Student: What is the target, and where does the binder sit?

Tutor: It is the bacterial UPF0102 protein A3G31_01040. The site is a helix bearing both hydrophobic and positively charged side chains, along with nearby strands and loops.

Student: The target sequence is: MEKRIELGKKGEDIACKFLEKNGYQIVERNYRNRAGEIDIIARDKDDIVFVEIKTKISKDFAQPELSVNPSKQRKIVKTALTYLIGKGIKRTGCRFDVIGITGEKEQRKIELIKNAFTTDGRYMY

The starting design, a 93-residue minibinder, is: SLEEEAKRSATFQLAVQLAQLEIEEEGEKEYRIEDPLDLYILGLYVFVKELGVPEEKAEKFKEKLESPEGKKVMRKISTAKELLKEIKKVLNE

Folding the sequences together gives this model.
Amino acid sequence: MEKRIELGKKGEDIACKFLEKNGYQIVERNYRNRAGEIDIIARDKDDIVFVEIKTKISKDFAQPELSVNPSKQRKIVKTALTYLIGKGIKRTGCRFDVIGITGEKEQRKIELIKNAFTTDGRYMY
Amino acid sequence: SLEEEAKRSATFQLAVQLAQLEIEEEGEKEYRIEDPLDLYILGLYVFVKELGVPEEKAEKFKEKLESPEGKKVMRKISTAKELLKEIKKVLNE
Repeated sequence: MEKRIELGKKGEDIACKFLEKNGYQIVERNYRNRAGEIDIIARDKDDIVFVEIKTKISKDFAQPELSVNPSKQRKIVKTALTYLIGKGIKRTGCRFDVIGITGEKEQRKIELIKNAFTTDGRYMY
Repeated sequence: SLEEEAKRSATFQLAVQLAQLEIEEEGEKEYRIEDPLDLYILGLYVFVKELGVPEEKAEKFKEKLESPEGKKVMRKISTAKELLKEIKKVLNE
């Protein structure tokens, strides 16, 4: 399925500002390669963080609305792996975060979910 | 071996994650996973297929990495640069 950016540049600006206030360093926005797209690539301390932005979600940020389905996870993981290989990244850690944005201005709610999708524990070696 | 796992690169982590997503989609009995390298190699197999490597060539790639000789090399890879070099080398054999 095609990814849609509901808020466009406004959503990206809001997310980047929030991430920076939380100590992240923004590396790239709207990164694309032949494997797919990633909304934000950032650094959080020694980790490379790939961030998915979600909008038009309920104000309570219900878990299913902030989750990323397996098909989309696969595309994001492929895109991130292609990025790491292309850049020759030597760092030891990476992760995937989701940032949910709803409302506007004074009523805006933002939630950052660190490590939002990881491997299923049953496939741990 | 815990120290070896702690030294793993981001590329290893993502390849393993890709393998686990593949297993979830295709089923556990489709793949034999006996050690962490099996997941790594499966993830790399899925990765090269998704980048357009023909199925036959991707299967040969996986077989070469699964061999004892291939696994010895894979255990020594610690950077994305080394990984890319090895992927290109094995695909062109």

Tutor: All structures and outcomes here are computed, so experiments might disagree. Each variant changes the best binder so far, which we call the template.

Student: True or false: Arg8Ala with Leu84Ile would favor binding.

Tutor: False; the pair is predicted to disfavor it. In the template, Arg8 grazes target Thr92 and Leu84 rests against target Ile85. The variant has no reliable placement, so neither change can be singled out.

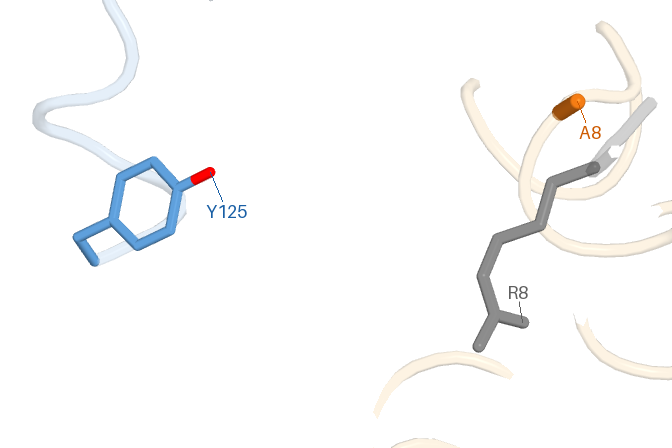
Arg8Ala is shown with target Tyr125, with the old side chain gray, the new one orange and the target blue. These views use one predicted model apiece and draw its polar contacts as dashes; the text counts only contacts that most of the models share.

Student: Do Thr11Phe and Leu84Val compromise recognition?

Tutor: Yes, predicted recognition suffers. Thr11 lies against target Leu81 and Leu84, where a ring may be too bulky, and valine may fall short of target Ile85. Without a dependable pose, both ideas are conjecture.

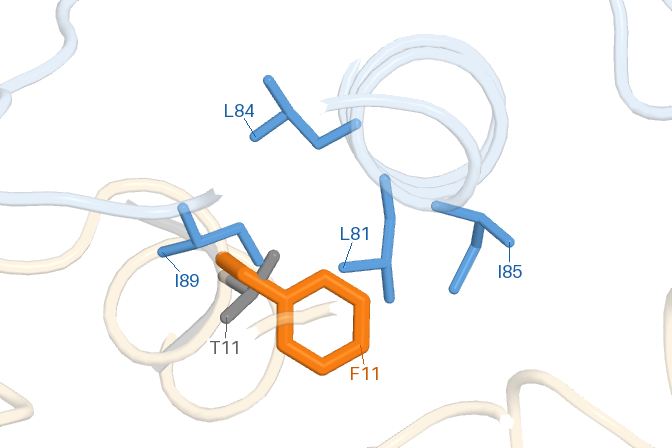
Thr11Phe is shown with target Leu81, Leu84, Ile85 and Ile89.

Student: Would an Ile23Tyr variant lose grip?

Tutor: Yes, its grip is expected to loosen. Ile23 only brushes target Tyr123, and the new side chain's position is uncertain, so the contacts don't explain the loss.

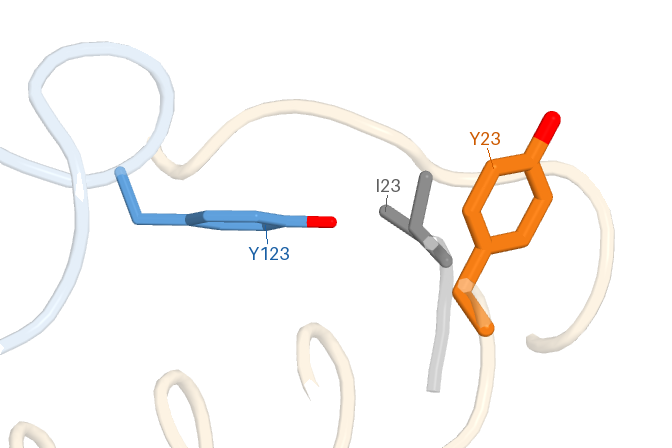
Ile23Tyr is shown with target Tyr123.

Student: How should Thr11Val with Leu18Phe rank against the template?

Tutor: Above it in predicted binding, so both carry forward. Leu18 touches target Val77, whereas Phe18 meets Lys78 and Leu81 as the binder shifts. Val11 only skims target Leu81, Leu84 and Ile85. Binder Glu3 and Lys7 replace Pro36 against target Tyr125. The broad ring may cover the target helix better, but the changes aren't separated here.

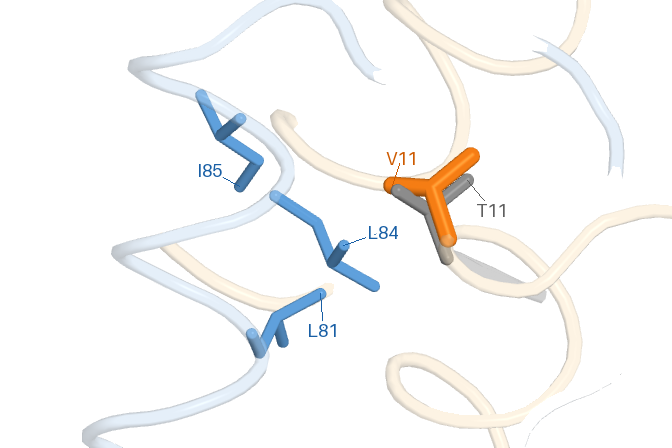
Thr11Val is shown with target Leu81, Leu84 and Ile85.

Student: Say whether Ala19Leu, Leu21Met, Glu24Ala and Leu42Tyr together raise binding.

Tutor: They don't; predicted binding falls sharply. In the template, Leu21 touches target Arg74 and Val77, Leu42 touches target Ile85, and the other two lack steady partners. No trustworthy pose emerges to reveal the cause.

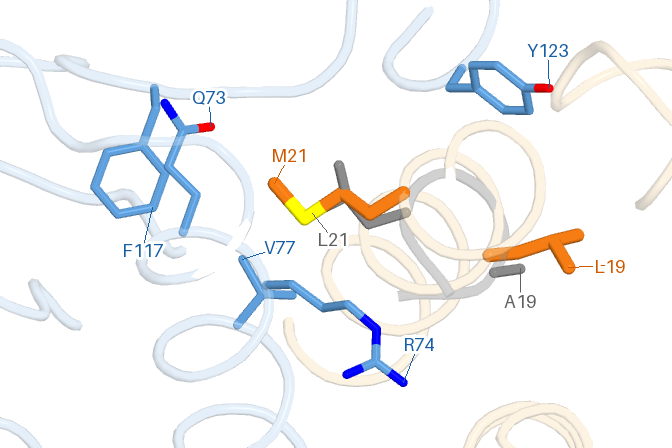
Leu21Met and Ala19Leu are shown with target Gln73, Arg74, Val77, Phe117 and Tyr123.

Student: True or false: Leu21Arg, Glu22Thr, Leu42Phe and Ile77Val would favor binding.

Tutor: True, by a large predicted margin, making this the template. In a shifted pose, Arg21 hydrogen-bonds to target Gln73 and the backbone of Phe117. Thr22 hydrogen-bonds to target Arg74, which Glu22 simply lies against. Position 42 loses its contact with target Ile85, and binder position 77 has no steady partner either way. Binder Phe47 gains target Lys78 and Leu81. This variant alone cannot apportion the credit.

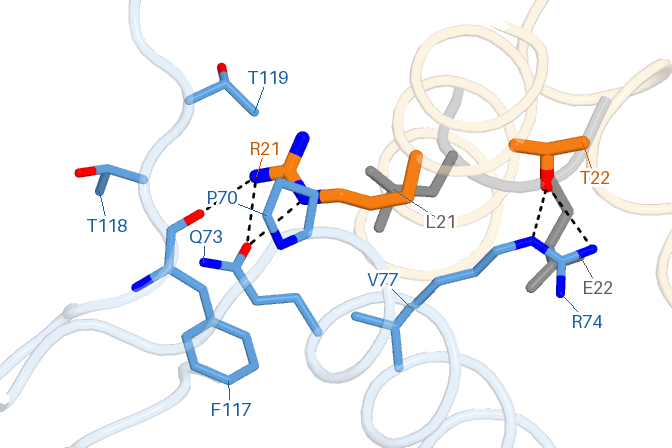
Leu21Arg and Glu22Thr are shown with target Gln73, Arg74 and Phe117.

Student: Do Phe18Trp, Asp35Leu, Ala80Val and Leu83Val compromise recognition?

Tutor: Yes, severely, in the prediction. Phe18 sits against target Arg74 and Lys78, where tryptophan might not fit. But the other changes touch on contacts with target Tyr125, Leu84 and Ile85, and the new arrangement is unresolved.

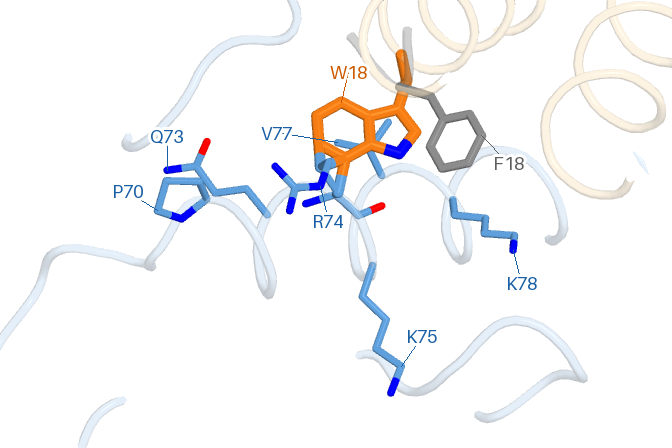
Phe18Trp is shown with target Arg74, Val77 and Lys78.

Student: Would Glu50Arg loosen the grip?

Tutor: Yes, the modelled grip loosens greatly, leaving no settled pose. Glu50 forms salt bridges with target Arg74 and Lys78. Arginine would remove that attraction and probably repel both.

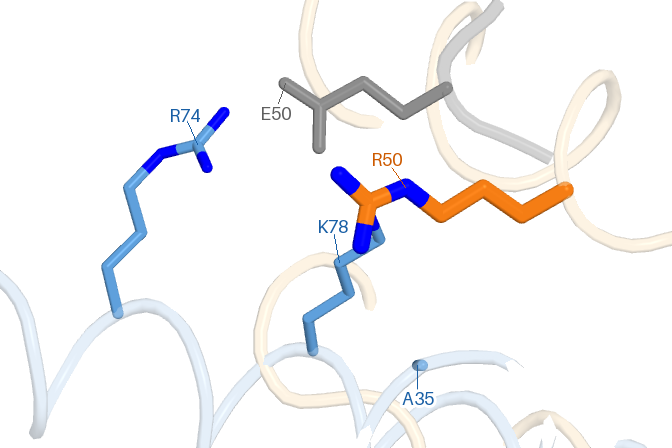
Glu50Arg is overlaid on the template's pose, with target Ala35, Arg74 and Lys78.

Student: Where should Thr22Asp rank?

Tutor: Far below the template in computed binding. Thr22 hydrogen-bonds to target Arg74. An acid beside arginine sounds attractive, yet the variant cannot be placed reliably. Perhaps shape and bonding geometry matter more here than charge.

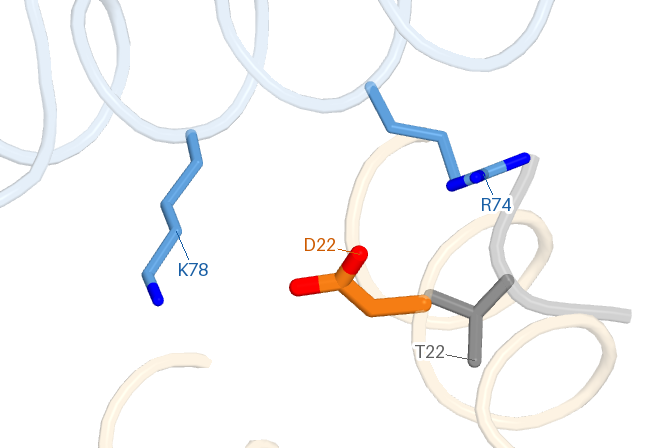
Thr22Asp is shown with target Arg74 and Lys78.

Student: Say whether Glu50Trp raises binding.

Tutor: It doesn't; predicted binding drops steeply. The pose is uncertain, but a bulky neutral ring cannot replace the salt bridges to target Arg74 and Lys78.

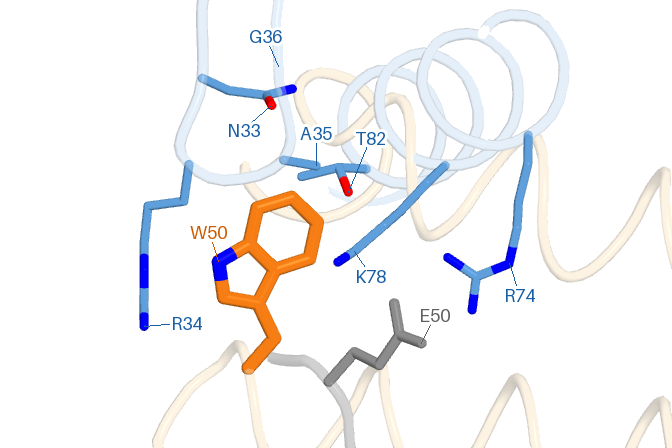
Glu50Trp is overlaid on the template's pose, with target Arg34, Arg74 and Lys78.

Student: True or false: Glu24Tyr with Leu39Asp would favor binding.

Tutor: False; binding is predicted to be much weaker. Position 24 loses a faint contact with target Pro70. Asp39 gains a salt bridge to target Lys78, where leucine has no steady partner, but the binder shifts and its Phe18, Thr22 and Glu25 all let go of target Arg74. The new bridge may come at the expense of more useful contacts.

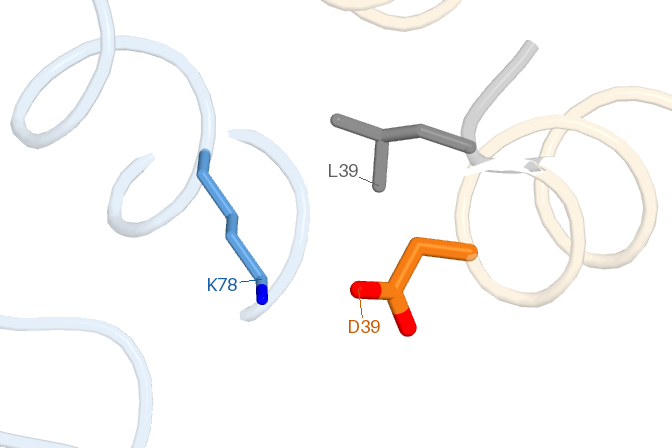
Leu39Asp is shown with target Lys78, with the template overlaid on the new pose.

Student: Does Glu50Met compromise recognition?

Tutor: Yes, modelled recognition suffers badly, with no clear placement. Methionine is close to glutamate in size but uncharged, suggesting that the charge facing target Arg74 and Lys78 is what matters.

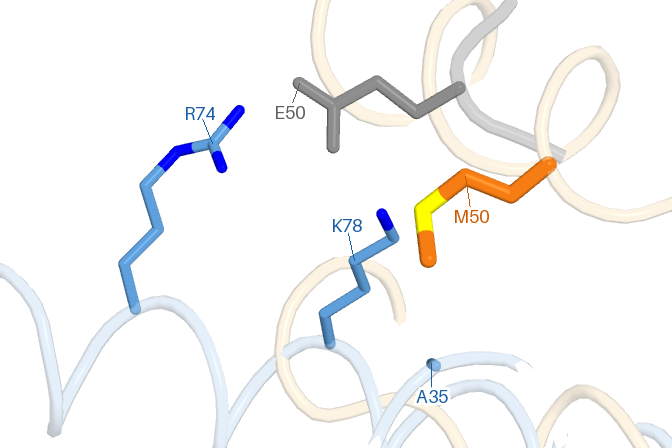
Glu50Met is overlaid on the template's pose, with target Ala35, Arg74 and Lys78.

Student: Would Glu50Ala with Leu84Ala lose grip?

Tutor: Yes, a much looser grip is expected. Ala50 loses both salt bridges and just grazes target Lys78, while Ala84 hardly reaches target Ile85. Either shortening could contribute.

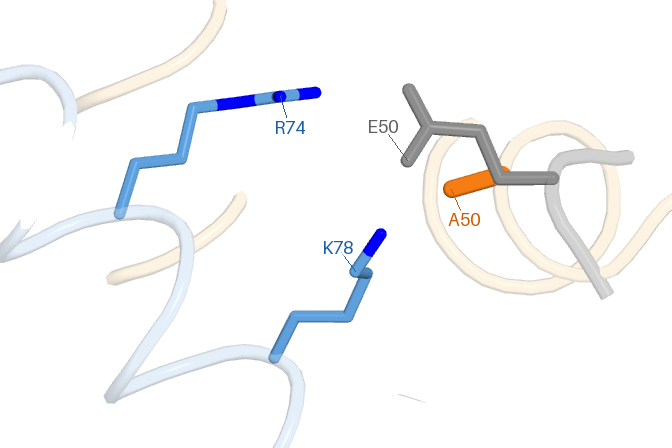
Glu50Ala is shown with target Arg74 and Lys78.

Student: How should Asp35Ile rank?

Tutor: Far below the template in predicted binding, and without a reliable pose. Asp35, in a binder loop, only brushes target Tyr125, so its contacts don't explain this. The loop's own shape may depend on it.

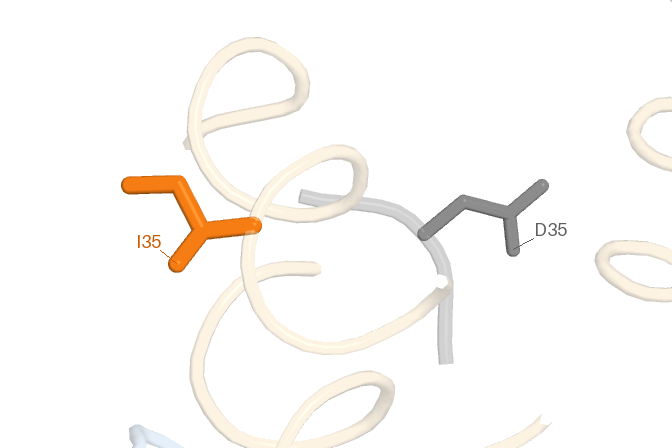
Asp35Ile is overlaid on the template's pose, with no target residue close enough to draw.

Student: Say whether Phe18Leu with Thr22Ser raises binding.

Tutor: It doesn't; computed binding is far lower. Ser22 keeps the hydrogen bond to target Arg74, and Leu18 still touches that residue, but binder positions 18 and 47 both lose target Lys78. Reduced packing is a plausible cause, though threonine's methyl group may count too.

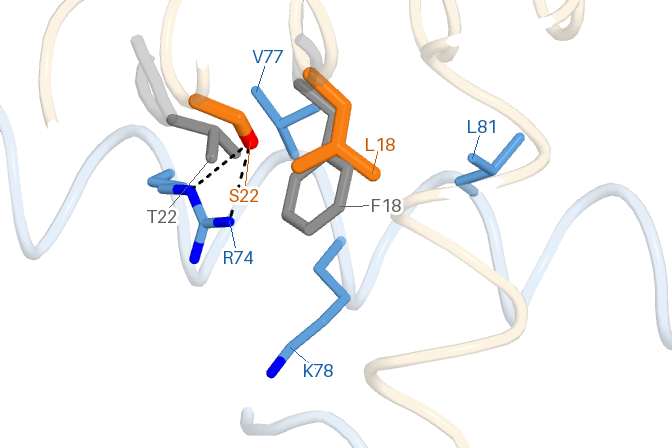
Phe18Leu and Thr22Ser are shown with target Arg74, Val77, Lys78 and Leu81.

Student: True or false: Leu14Arg would favor binding.

Tutor: False; the prediction strongly disfavors it. Leu14 nestles among target Val77, Ala80, Leu81, Leu84, Cys94 and Phe96. The variant finds no convincing pose, probably because burying a charge in that hydrophobic pocket is costly.

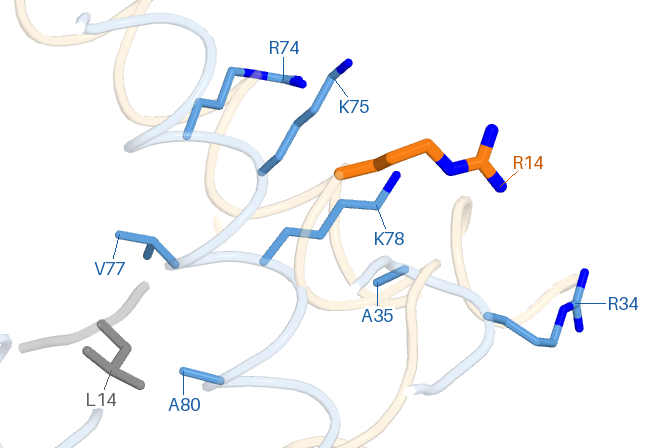
Leu14Arg is overlaid on the template's pose, with target Arg74, Val77, Lys78 and Ala80.

Student: Do Gln13Tyr, Ala15Lys, Glu24Arg and Leu39Ile compromise recognition?

Tutor: Yes, predicted recognition is much poorer. In the template, the first three positions lightly touch target Cys94, Leu81 and Pro70 respectively, and Leu39 has no steady contact. Extra positive charge may suit this basic site poorly, but there is no firm pose to support that.

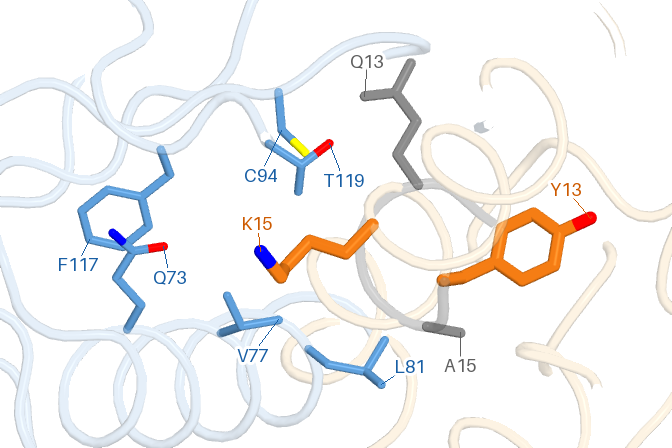
Ala15Lys and Gln13Tyr are overlaid on the template's pose, with target Val77, Leu81 and Cys94.

Student: Would an Arg21Leu variant lose grip?

Tutor: No, its predicted grip tightens, and it becomes the template. Leucine gives up arginine's hydrogen bonds but still lies against target Gln73 and Arg74, and adds Pro70. Binder Gln13 also gains a hydrogen bond to the backbone of target Cys94. So the earlier large gain doesn't need Arg21, and appears to lie among Glu22Thr, Leu42Phe and Ile77Val.

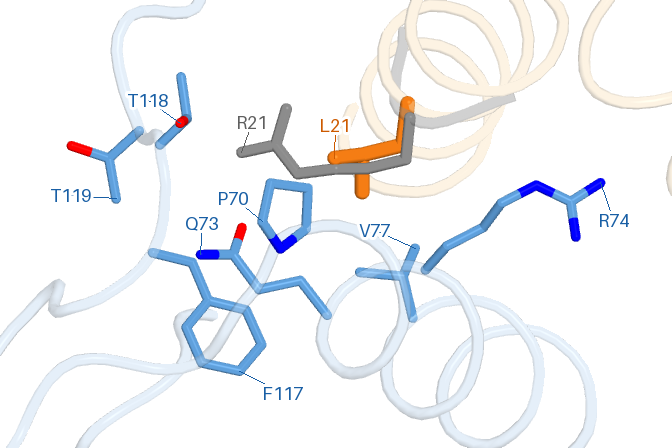
Arg21Leu is shown with target Pro70, Gln73, Arg74 and Phe117.

Student: Which design is best overall?

Tutor: This one, which is predicted to bind far better than the start. It carries Thr11Val, Leu18Phe, Glu22Thr, Leu42Phe and Ile77Val.

Its sequence is: SLEEEAKRSAVFQLAVQFAQLTIEEEGEKEYRIEDPLDLYIFGLYVFVKELGVPEEKAEKFKEKLESPEGKKVMRKVSTAKELLKEIKKVLNE

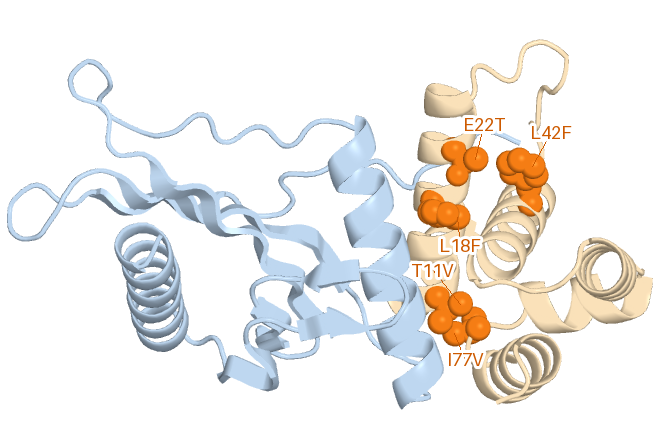
The final complex has the target pale blue and the binder pale orange, with side chains that differ from the start as orange spheres.

Student: What does this target want from a binder?

Tutor: The predictions favor a hydrophobic center with polar partners for target Arg74 and Lys78. On the binder's second helix, that means Leu14 in the pocket around target Leu81 and Phe96, and Phe18 across target Arg74, Val77 and Lys78. Leucine is preferred to arginine at position 21, and threonine to aspartate at 22, where it hydrogen-bonds to target Arg74. On the third helix, Glu50 bridges both positive residues and aromatic Phe47 covers the target helix, while binder Leu84 supplies hydrophobic contact with target Ile85.

The predictions argue against a positive charge at binder position 14, losing the acid at 50, tyrosine at 23 and isoleucine at 35. They also caution against adding a salt bridge or hydrogen bond at the cost of the surrounding fit.